Client: The target is a DUF3277 domain-containing protein from Geobacillus: MKVLEYRFATAPLFHFIASKSMEAGLHVCDGRGKQTVQLFMNDAASEKGKKRIGAIQYEGSNDYAMKEPYIVSWRFERALLPDGLKRDLEAITAFRRDRNVGPSINPNAQSIAFKFEALTDGAKETIEAITAVLKKHARS
The starting minibinder is: MTDKENLEYFLEKLEKLIKNVSDPEDYVDVAYNAIFKGEDEGMFSDEHYKALFDFIDDFDDDGDEFTLEKFKEFVEKLI

Computed backbone of the complex, before any changes:
Amino acid sequence: MKVLEYRFATAPLFHFIASKSMEAGLHVCDGRGKQTVQLFMNDAASEKGKKRIGAIQYEGSNDYAMKEPYIVSWRFERALLPDGLKRDLEAITAFRRDRNVGPSINPNAQSIAFKFEALTDGAKETIEAITAVLKKHARS
Amino acid sequence: MTDKENLEYFLEKLEKLIKNVSDPEDYVDVAYNAIFKGEDEGMFSDEHYKALFDFIDDFDDDGDEFTLEKFKEFVEKLI
Repeated sequence: MKVLEYRFATAPLFHFIASKSMEAGLHVCDGRGKQTVQLFMNDAASEKGKKRIGAIQYEGSNDYAMKEPYIVSWRFERALLPDGLKRDLEAITAFRRDRNVGPSINPNAQSIAFKFEALTDGAKETIEAITAVLKKHARS
Repeated sequence: MTDKENLEYFLEKLEKLIKNVSDPEDYVDVAYNAIFKGEDEGMFSDEHYKALFDFIDDFDDDGDEFTLEKFKEFVEKLI
């Protein structure tokens, strides 16, 4: 994957989140962009046996520009998530808001986004909580 | 603000962004980032958010490359 070849300051964070996504049972695949990977769950009902539920992306930190410093977003599409998974992820944002997790969920947004600037102890805790929720729901 | 006003504000951001992006290989990632920033600011209805993502994900312009100008033109159509 070309996204894993970048040596941005946040590359260790991106790699950690990608590794945790795979540990949780998600498929991590190339997307259309160079700074984004797509996340799929197993879905026996779908024609291809899996469905996209989100992405991991390097995001520009300010002013809409894609330039360093990049933050890392672990993003999940509400409309694509099973209801139980969606509720558990929303609970993490409600109870685990800290400086390494993005803003409160916009109730009108299509996605739940966890945004990380560094691989701090708080970020690791939040990433582990998200991973545990994903493992719980990744069974087909 | 209305959905129209939000998209007009988003267009203002895109116009500035287009001036600052010189590498065509970055266009898709820049467009995704712009959508995420707009979503963080509460700019999009569910319908508009889906349309913006689908335009990028499903872009097929008969062999032509995705550009930020084409993305901007799509946003203008939504208004």

Consultant: All structures and binding changes here are predictions, not measurements.

Client: Binder Asp29 hydrogen-bonds to the backbone of target Lys34 and Gln35, and binder Glu41 to target Tyr64. If aspartate 29 to glutamine and glutamate 41 to glutamine were the only differences, would binding remain the same?

Consultant: No, it is predicted to decrease. No reliable complex emerges, so disrupted hydrogen bonds are only a guess.

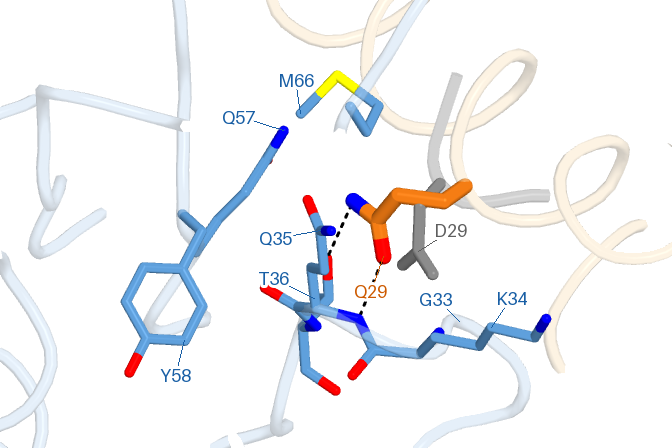
Aspartate 29 to glutamine near target Lys34 and Gln35, with the old side chain gray, the new one orange and target residues blue. Here and below, any dashes link polar atoms that lie close in one sampled model; only those that persist from model to model count as bonds in the text.

Client: Binder Lys13 rests on target Tyr64, and Phe59 on target Arg32. Do lysine 13 to proline and phenylalanine 59 to isoleucine reduce binding?

Consultant: Yes, sharply in the prediction, which leaves the binder's placement uncertain. Proline lacks an amide hydrogen and may disrupt the first helix.

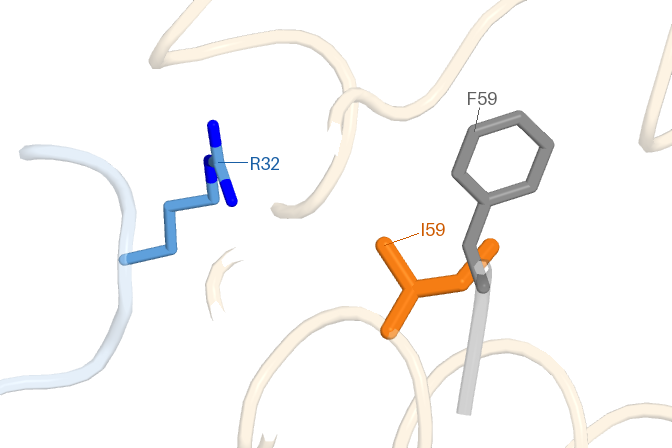
Phenylalanine 59 to isoleucine near target Arg32.

Client: Take aspartate 29 to glutamate, glutamate 39 to tyrosine, glutamate 41 to aspartate and aspartate 57 to leucine. Binder Glu39 pairs with target Arg75 and hydrogen-bonds to Gln110 and Ser111, while binder Asp57 grazes target Arg32. Does this variant bind more tightly?

Consultant: No; predicted binding is much weaker, with no dependable structure. Three hydrogen-bonding residues change together, so blame is unclear.

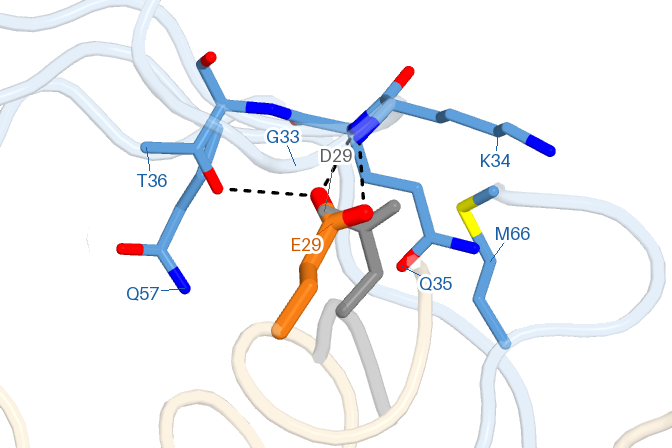
Aspartate 29 to glutamate near target Lys34 and Gln35.

Client: Binder Asn33 and Lys37 hydrogen-bond to the target's Gly60–Tyr64 backbone, Phe36 lies against target Gln57 and Arg75, and Phe44 has no steady partner. How would you describe the impact of asparagine 33 to arginine, phenylalanine 36 to tryptophan, lysine 37 to aspartate and phenylalanine 44 to leucine?

Consultant: Negative, the model suggests. The geometry is unresolved, but aspartate might be repelled by that acidic target loop.

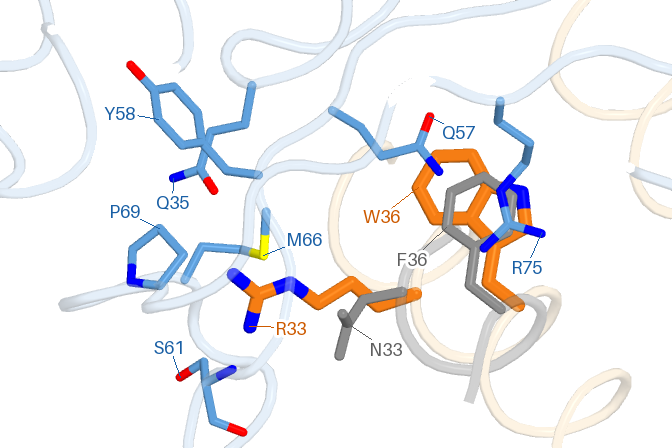
Asparagine 33 to arginine and phenylalanine 36 to tryptophan near target Gln57, Met66 and Arg75.

Client: Binder Asn33 also touches target Met66, and Glu39 target Ala109. With asparagine 33 to glutamine and glutamate 39 to aspartate, would binding remain the same?

Consultant: No, it is predicted to increase greatly, making this the parent. Binder Gln33 hydrogen-bonds to the backbone of target Gly60 and Ala65. Binder Asp39 loses the Arg75 salt bridge but keeps its hydrogen bonds to target Gln110 and Ser111. The new lengths may fit these sites better, though neither replacement is isolated.

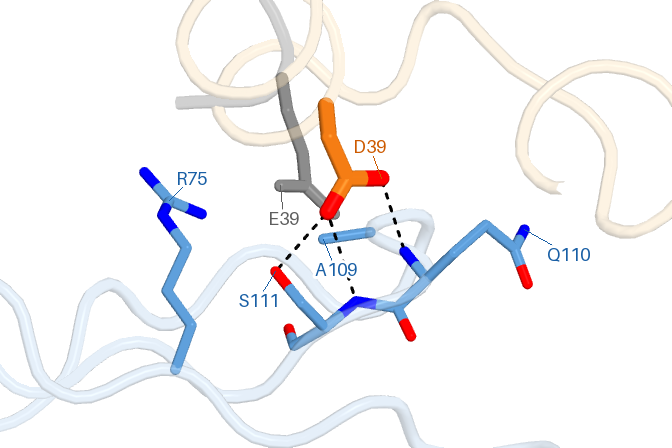
Glutamate 39 to aspartate near target Arg75, Gln110 and Ser111.

Client: Binder Tyr9 has no steady contact, Asp46 brushes target Ala79, Asp57 hydrogen-bonds to target Gln38, and Phe59's backbone to target Arg32. Do tyrosine 9 to isoleucine, aspartate 46 to glutamate, aspartate 57 to tyrosine and phenylalanine 59 to tyrosine reduce binding?

Consultant: No, they increase predicted binding, and all four carry forward. Binder Glu46 settles against target Ala79. Binder Tyr57 covers target Gln38 and Arg52, and its backbone joins Tyr59's in bonding to target Arg32. The added buried surface plausibly helps.

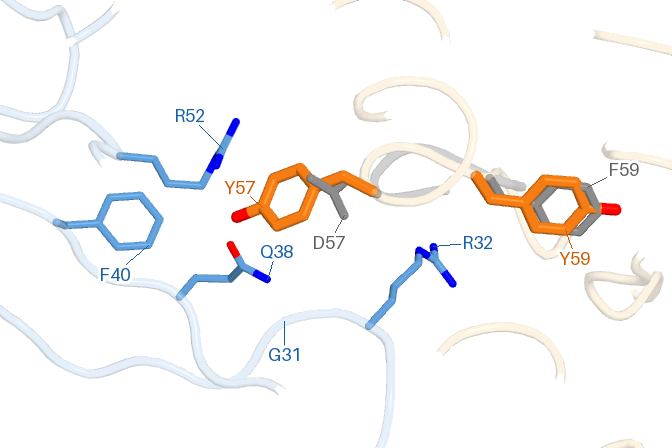
Aspartate 57 to tyrosine and phenylalanine 59 to tyrosine near target Arg32, Gln38 and Arg52.

Client: Binder Lys13 now forms a salt bridge with target Asp63, and Asp40 with target Arg75 and Lys115. Does the variant with lysine 13 to arginine and aspartate 40 to proline bind more tightly?

Consultant: No; modelled binding is far weaker. Binder Arg13 only skims target Tyr64, and Pro40 meets target Ser104 instead. Losing those salt bridges probably hurts, and proline may distort the second helix.

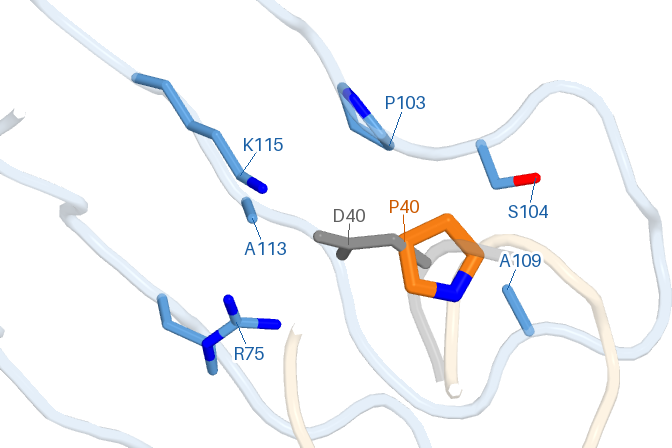
Aspartate 40 to proline near target Arg75, Ser104 and Lys115.

Client: Binder Leu17 touches target Asp63 and Tyr64, and Tyr49 target Glu77 and Gln110. What is the impact of leucine 17 to valine and tyrosine 49 to histidine?

Consultant: Negligible, by the prediction, so the parent stays. Binder Val17 still reaches target Tyr64, and His49 keeps both partners, suggesting smaller side chains can suffice.

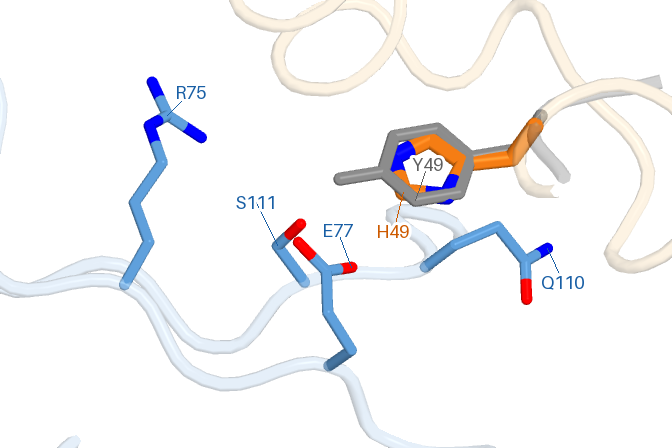
Tyrosine 49 to histidine near target Glu77 and Gln110.

Client: Binder Lys16 leans on target Tyr64, and Glu41 grazes target Asn106; Asp29 and Glu46 keep their partners. With lysine 16 to leucine, aspartate 29 to serine, glutamate 41 to glutamine and glutamate 46 to histidine, would binding remain the same?

Consultant: No, it is expected to decrease. Binder Leu16 scarcely reaches target Tyr64, and Ser29 loses the bonds to the target's Lys34–Gln35 backbone. Those losses may outweigh a new bond from binder Gln41's backbone to target Asn106.

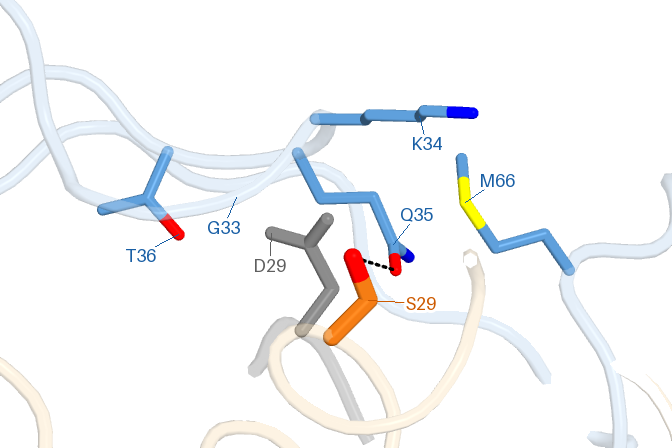
Aspartate 29 to serine near target Lys34 and Gln35.

Client: Binder Glu25 pairs with target Lys34, and Phe53 rests on target Arg52. Do glutamate 25 to leucine, tyrosine 49 to arginine, phenylalanine 53 to arginine and tyrosine 59 to glutamate reduce binding?

Consultant: Yes, the model says they reduce it. Both binder arginines form salt bridges with target Glu77, but the Lys34 pairing, the Arg52 packing and one hydrogen bond to target Arg32 disappear. The new charge pairs apparently cannot compensate.

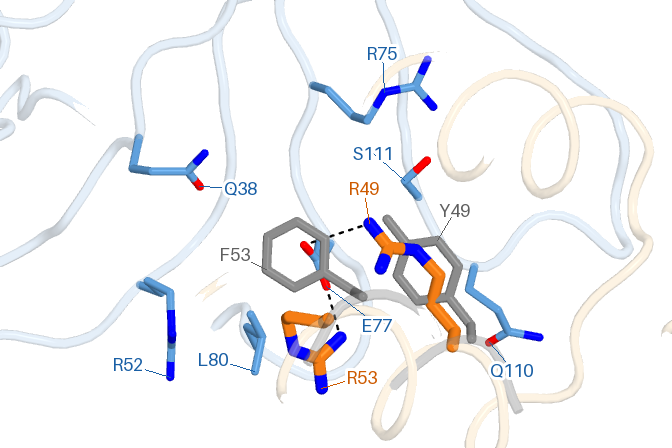
Tyrosine 49 to arginine and phenylalanine 53 to arginine near target Arg52 and Glu77.

Client: Binder Asp61 brushes target Arg32, and the rings at 36, 49 and 57 sit as described. Does the variant with phenylalanine 36 to tyrosine, tyrosine 49 to tryptophan, tyrosine 57 to tryptophan and aspartate 61 to phenylalanine bind more tightly?

Consultant: No; computed binding is weaker. Binder Tyr36 and Trp49 keep their partners, but Trp57 trades target Arg52 for Phe40, and binder positions 57 and 59 stop bonding to target Arg32. Extra bulk may displace this edge.

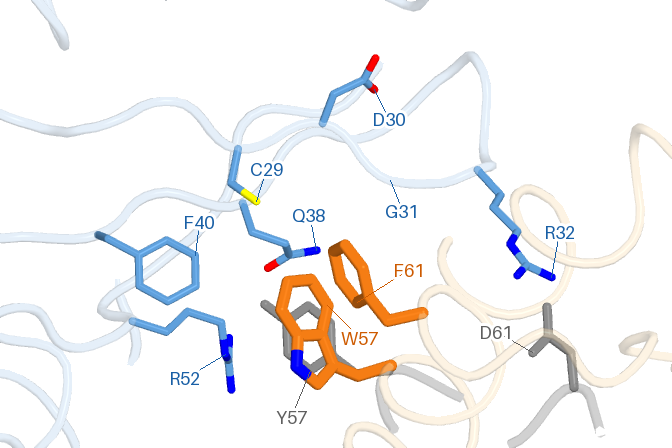
Tyrosine 57 to tryptophan and aspartate 61 to phenylalanine near target Arg32, Phe40 and Arg52.

Client: Binder Tyr32 touches target Thr36, and Ile56's backbone bonds to target Arg32. How would you describe the impact of tyrosine 32 to glutamate, aspartate 39 to threonine, tyrosine 49 to tryptophan and isoleucine 56 to aspartate?

Consultant: Strongly negative, in the prediction. Binder Trp49 spreads further, but Thr39 loses target Ala109 and the Ser111 backbone bond, while binder Asp56 abandons target Arg32 for Gln38. Charging two hydrophobic positions could also destabilize the binder.

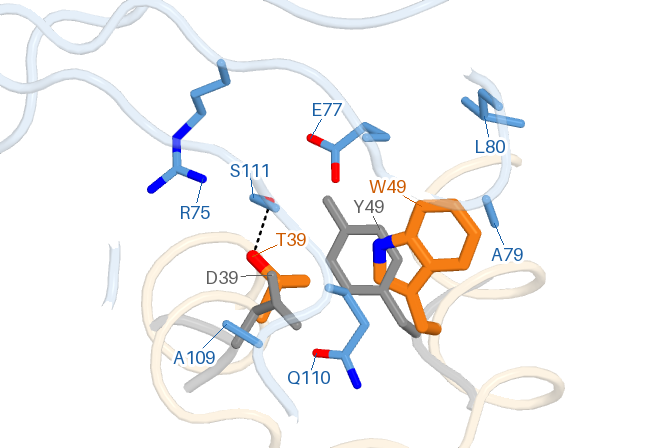
Aspartate 39 to threonine and tyrosine 49 to tryptophan near target Glu77, Gln110 and Ser111.

Client: Binder Asn20 touches target Tyr64, and Lys37 bonds to target Gly60's backbone. With asparagine 20 to leucine, lysine 37 to arginine, aspartate 39 to histidine and tyrosine 59 to glutamine, would binding remain the same?

Consultant: No, it is predicted to fall steeply, with no trustworthy arrangement. Histidine may be unable to reproduce binder Asp39's hydrogen bonds.

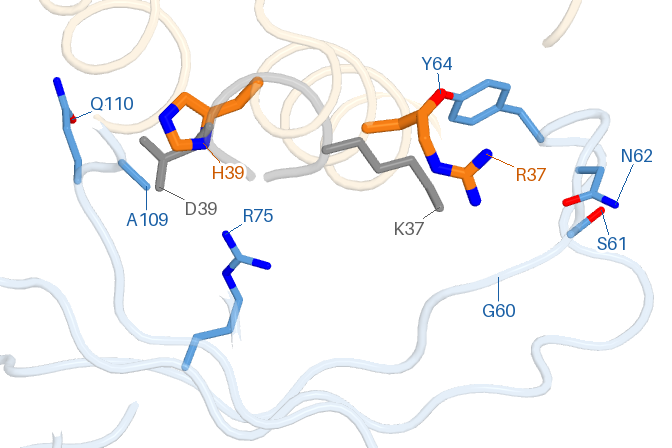
Aspartate 39 to histidine and lysine 37 to arginine near target Gly60 and Gln110.

Client: Binder Leu17 and Asp61 sit as before, while Gly63 and Asp64 lack steady contacts. Do leucine 17 to isoleucine, aspartate 61 to asparagine, glycine 63 to glutamate and aspartate 64 to glutamate reduce binding?

Consultant: No, they increase modelled binding, and this becomes the parent. Binder Ile17 keeps target Tyr64, and the three loop residues make no lasting contact. Elsewhere, binder Val21 and Val30 gain target Ala65, and Asp29 bonds to target Thr36. Subtle reseating is possible, but the cause is unclear.

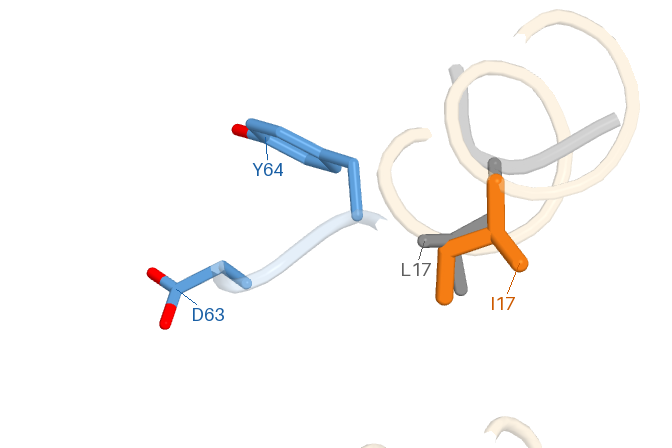
Leucine 17 to isoleucine near target Asp63 and Tyr64.

Client: Binder Val28 touches target Arg32 and Gly33, Lys37 now pairs with target Asp63, and Ser45 skims target Gln110. Does the variant with valine 21 to isoleucine, valine 28 to isoleucine, lysine 37 to serine and serine 45 to glutamate bind more tightly?

Consultant: No; predicted binding is much weaker. Binder Ile21 shifts from target Ala65 to Tyr64, and Ile28 loses target Arg32. Binder Ser37 hydrogen-bonds to target Asp63 but loses the salt bridge and Gly60 bond, suggesting length and charge matter.

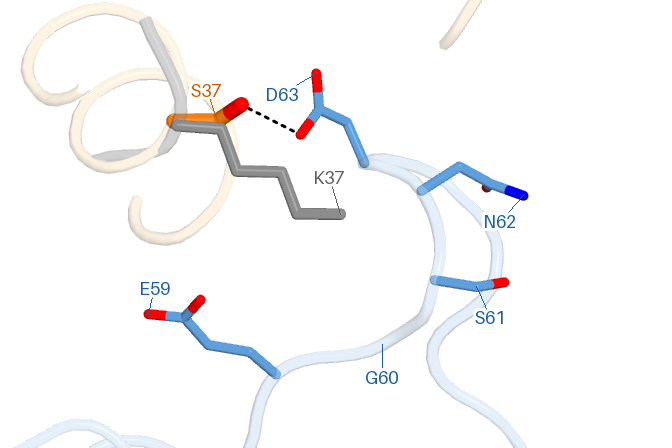
Lysine 37 to serine near target Gly60 and Asp63.

Client: Binder Val21, Tyr32 and Glu46 meet target Ala65, Thr36 and Ala79, respectively. What is the impact of valine 21 to arginine, tyrosine 32 to tryptophan, phenylalanine 36 to tyrosine and glutamate 46 to proline?

Consultant: Very negative, the model indicates. Binder Arg21 finds no steady partner, Trp32 makes only glancing contacts, and Pro46 moves to target Gln110, while binder Tyr36 keeps its neighbours. Looser packing is a likely cause.

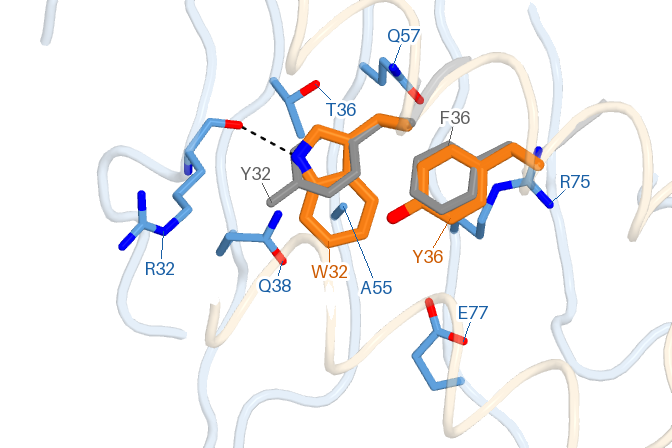
Phenylalanine 36 to tyrosine and tyrosine 32 to tryptophan near target Thr36, Gln57 and Arg75.

Client: Binder Glu25 lies against target Lys34, and Glu41 grazes target Asn106. With glutamate 25 to alanine and glutamate 41 to arginine, would binding remain the same?

Consultant: No, it is expected to decrease. Binder Ala25 hardly reaches target Lys34, and Arg41 gains nothing. Removing acids near a surface bearing several basic residues may weaken attraction.

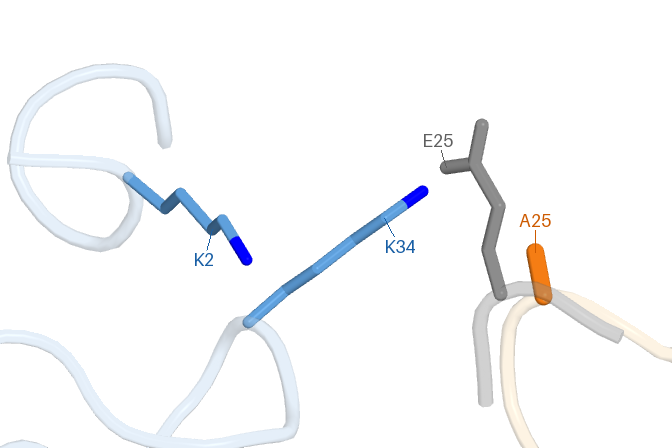
Glutamate 25 to alanine near target Lys34.

Client: Which design comes out best?

Consultant: The current parent, predicted with a confident interface to bind far better than the start: MTDKENLEIFLEKLEKIIKNVSDPEDYVDVAYQAIFKGDDEGMFSEEHYKALFDFIYDYDNDEEEFTLEKFKEFVEKLI

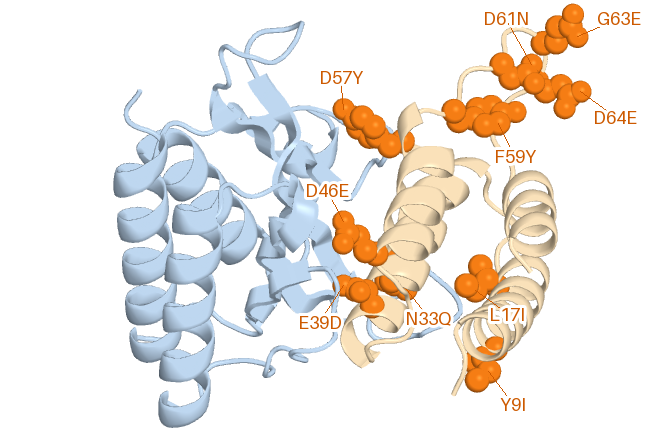
The final complex, with the target pale blue, the binder pale orange and side chains differing from the start as orange spheres.

Client: What does this target want from a binder?

Consultant: The predictions favor a second helix rich in polar contacts: short acids at 29 and 39 for the target's Lys34–Thr36 and Gln110–Ser111 backbones, Gln33 and Lys37 for its Gly60–Ala65 loop, and Asp40 for target Arg75 and Lys115.

Around these, they favor binder Glu25 beside target Lys34, compact aliphatic residues at 17 and 21 against target Tyr64 and Ala65, rings at 32, 36, 49, 53 and 57, and backbone bonds from 56, 57 and 59 to target Arg32.

They disfavor helical prolines, enlarging those rings and removing the interface acids. Because replacements always come in groups, each single-position preference remains an inference.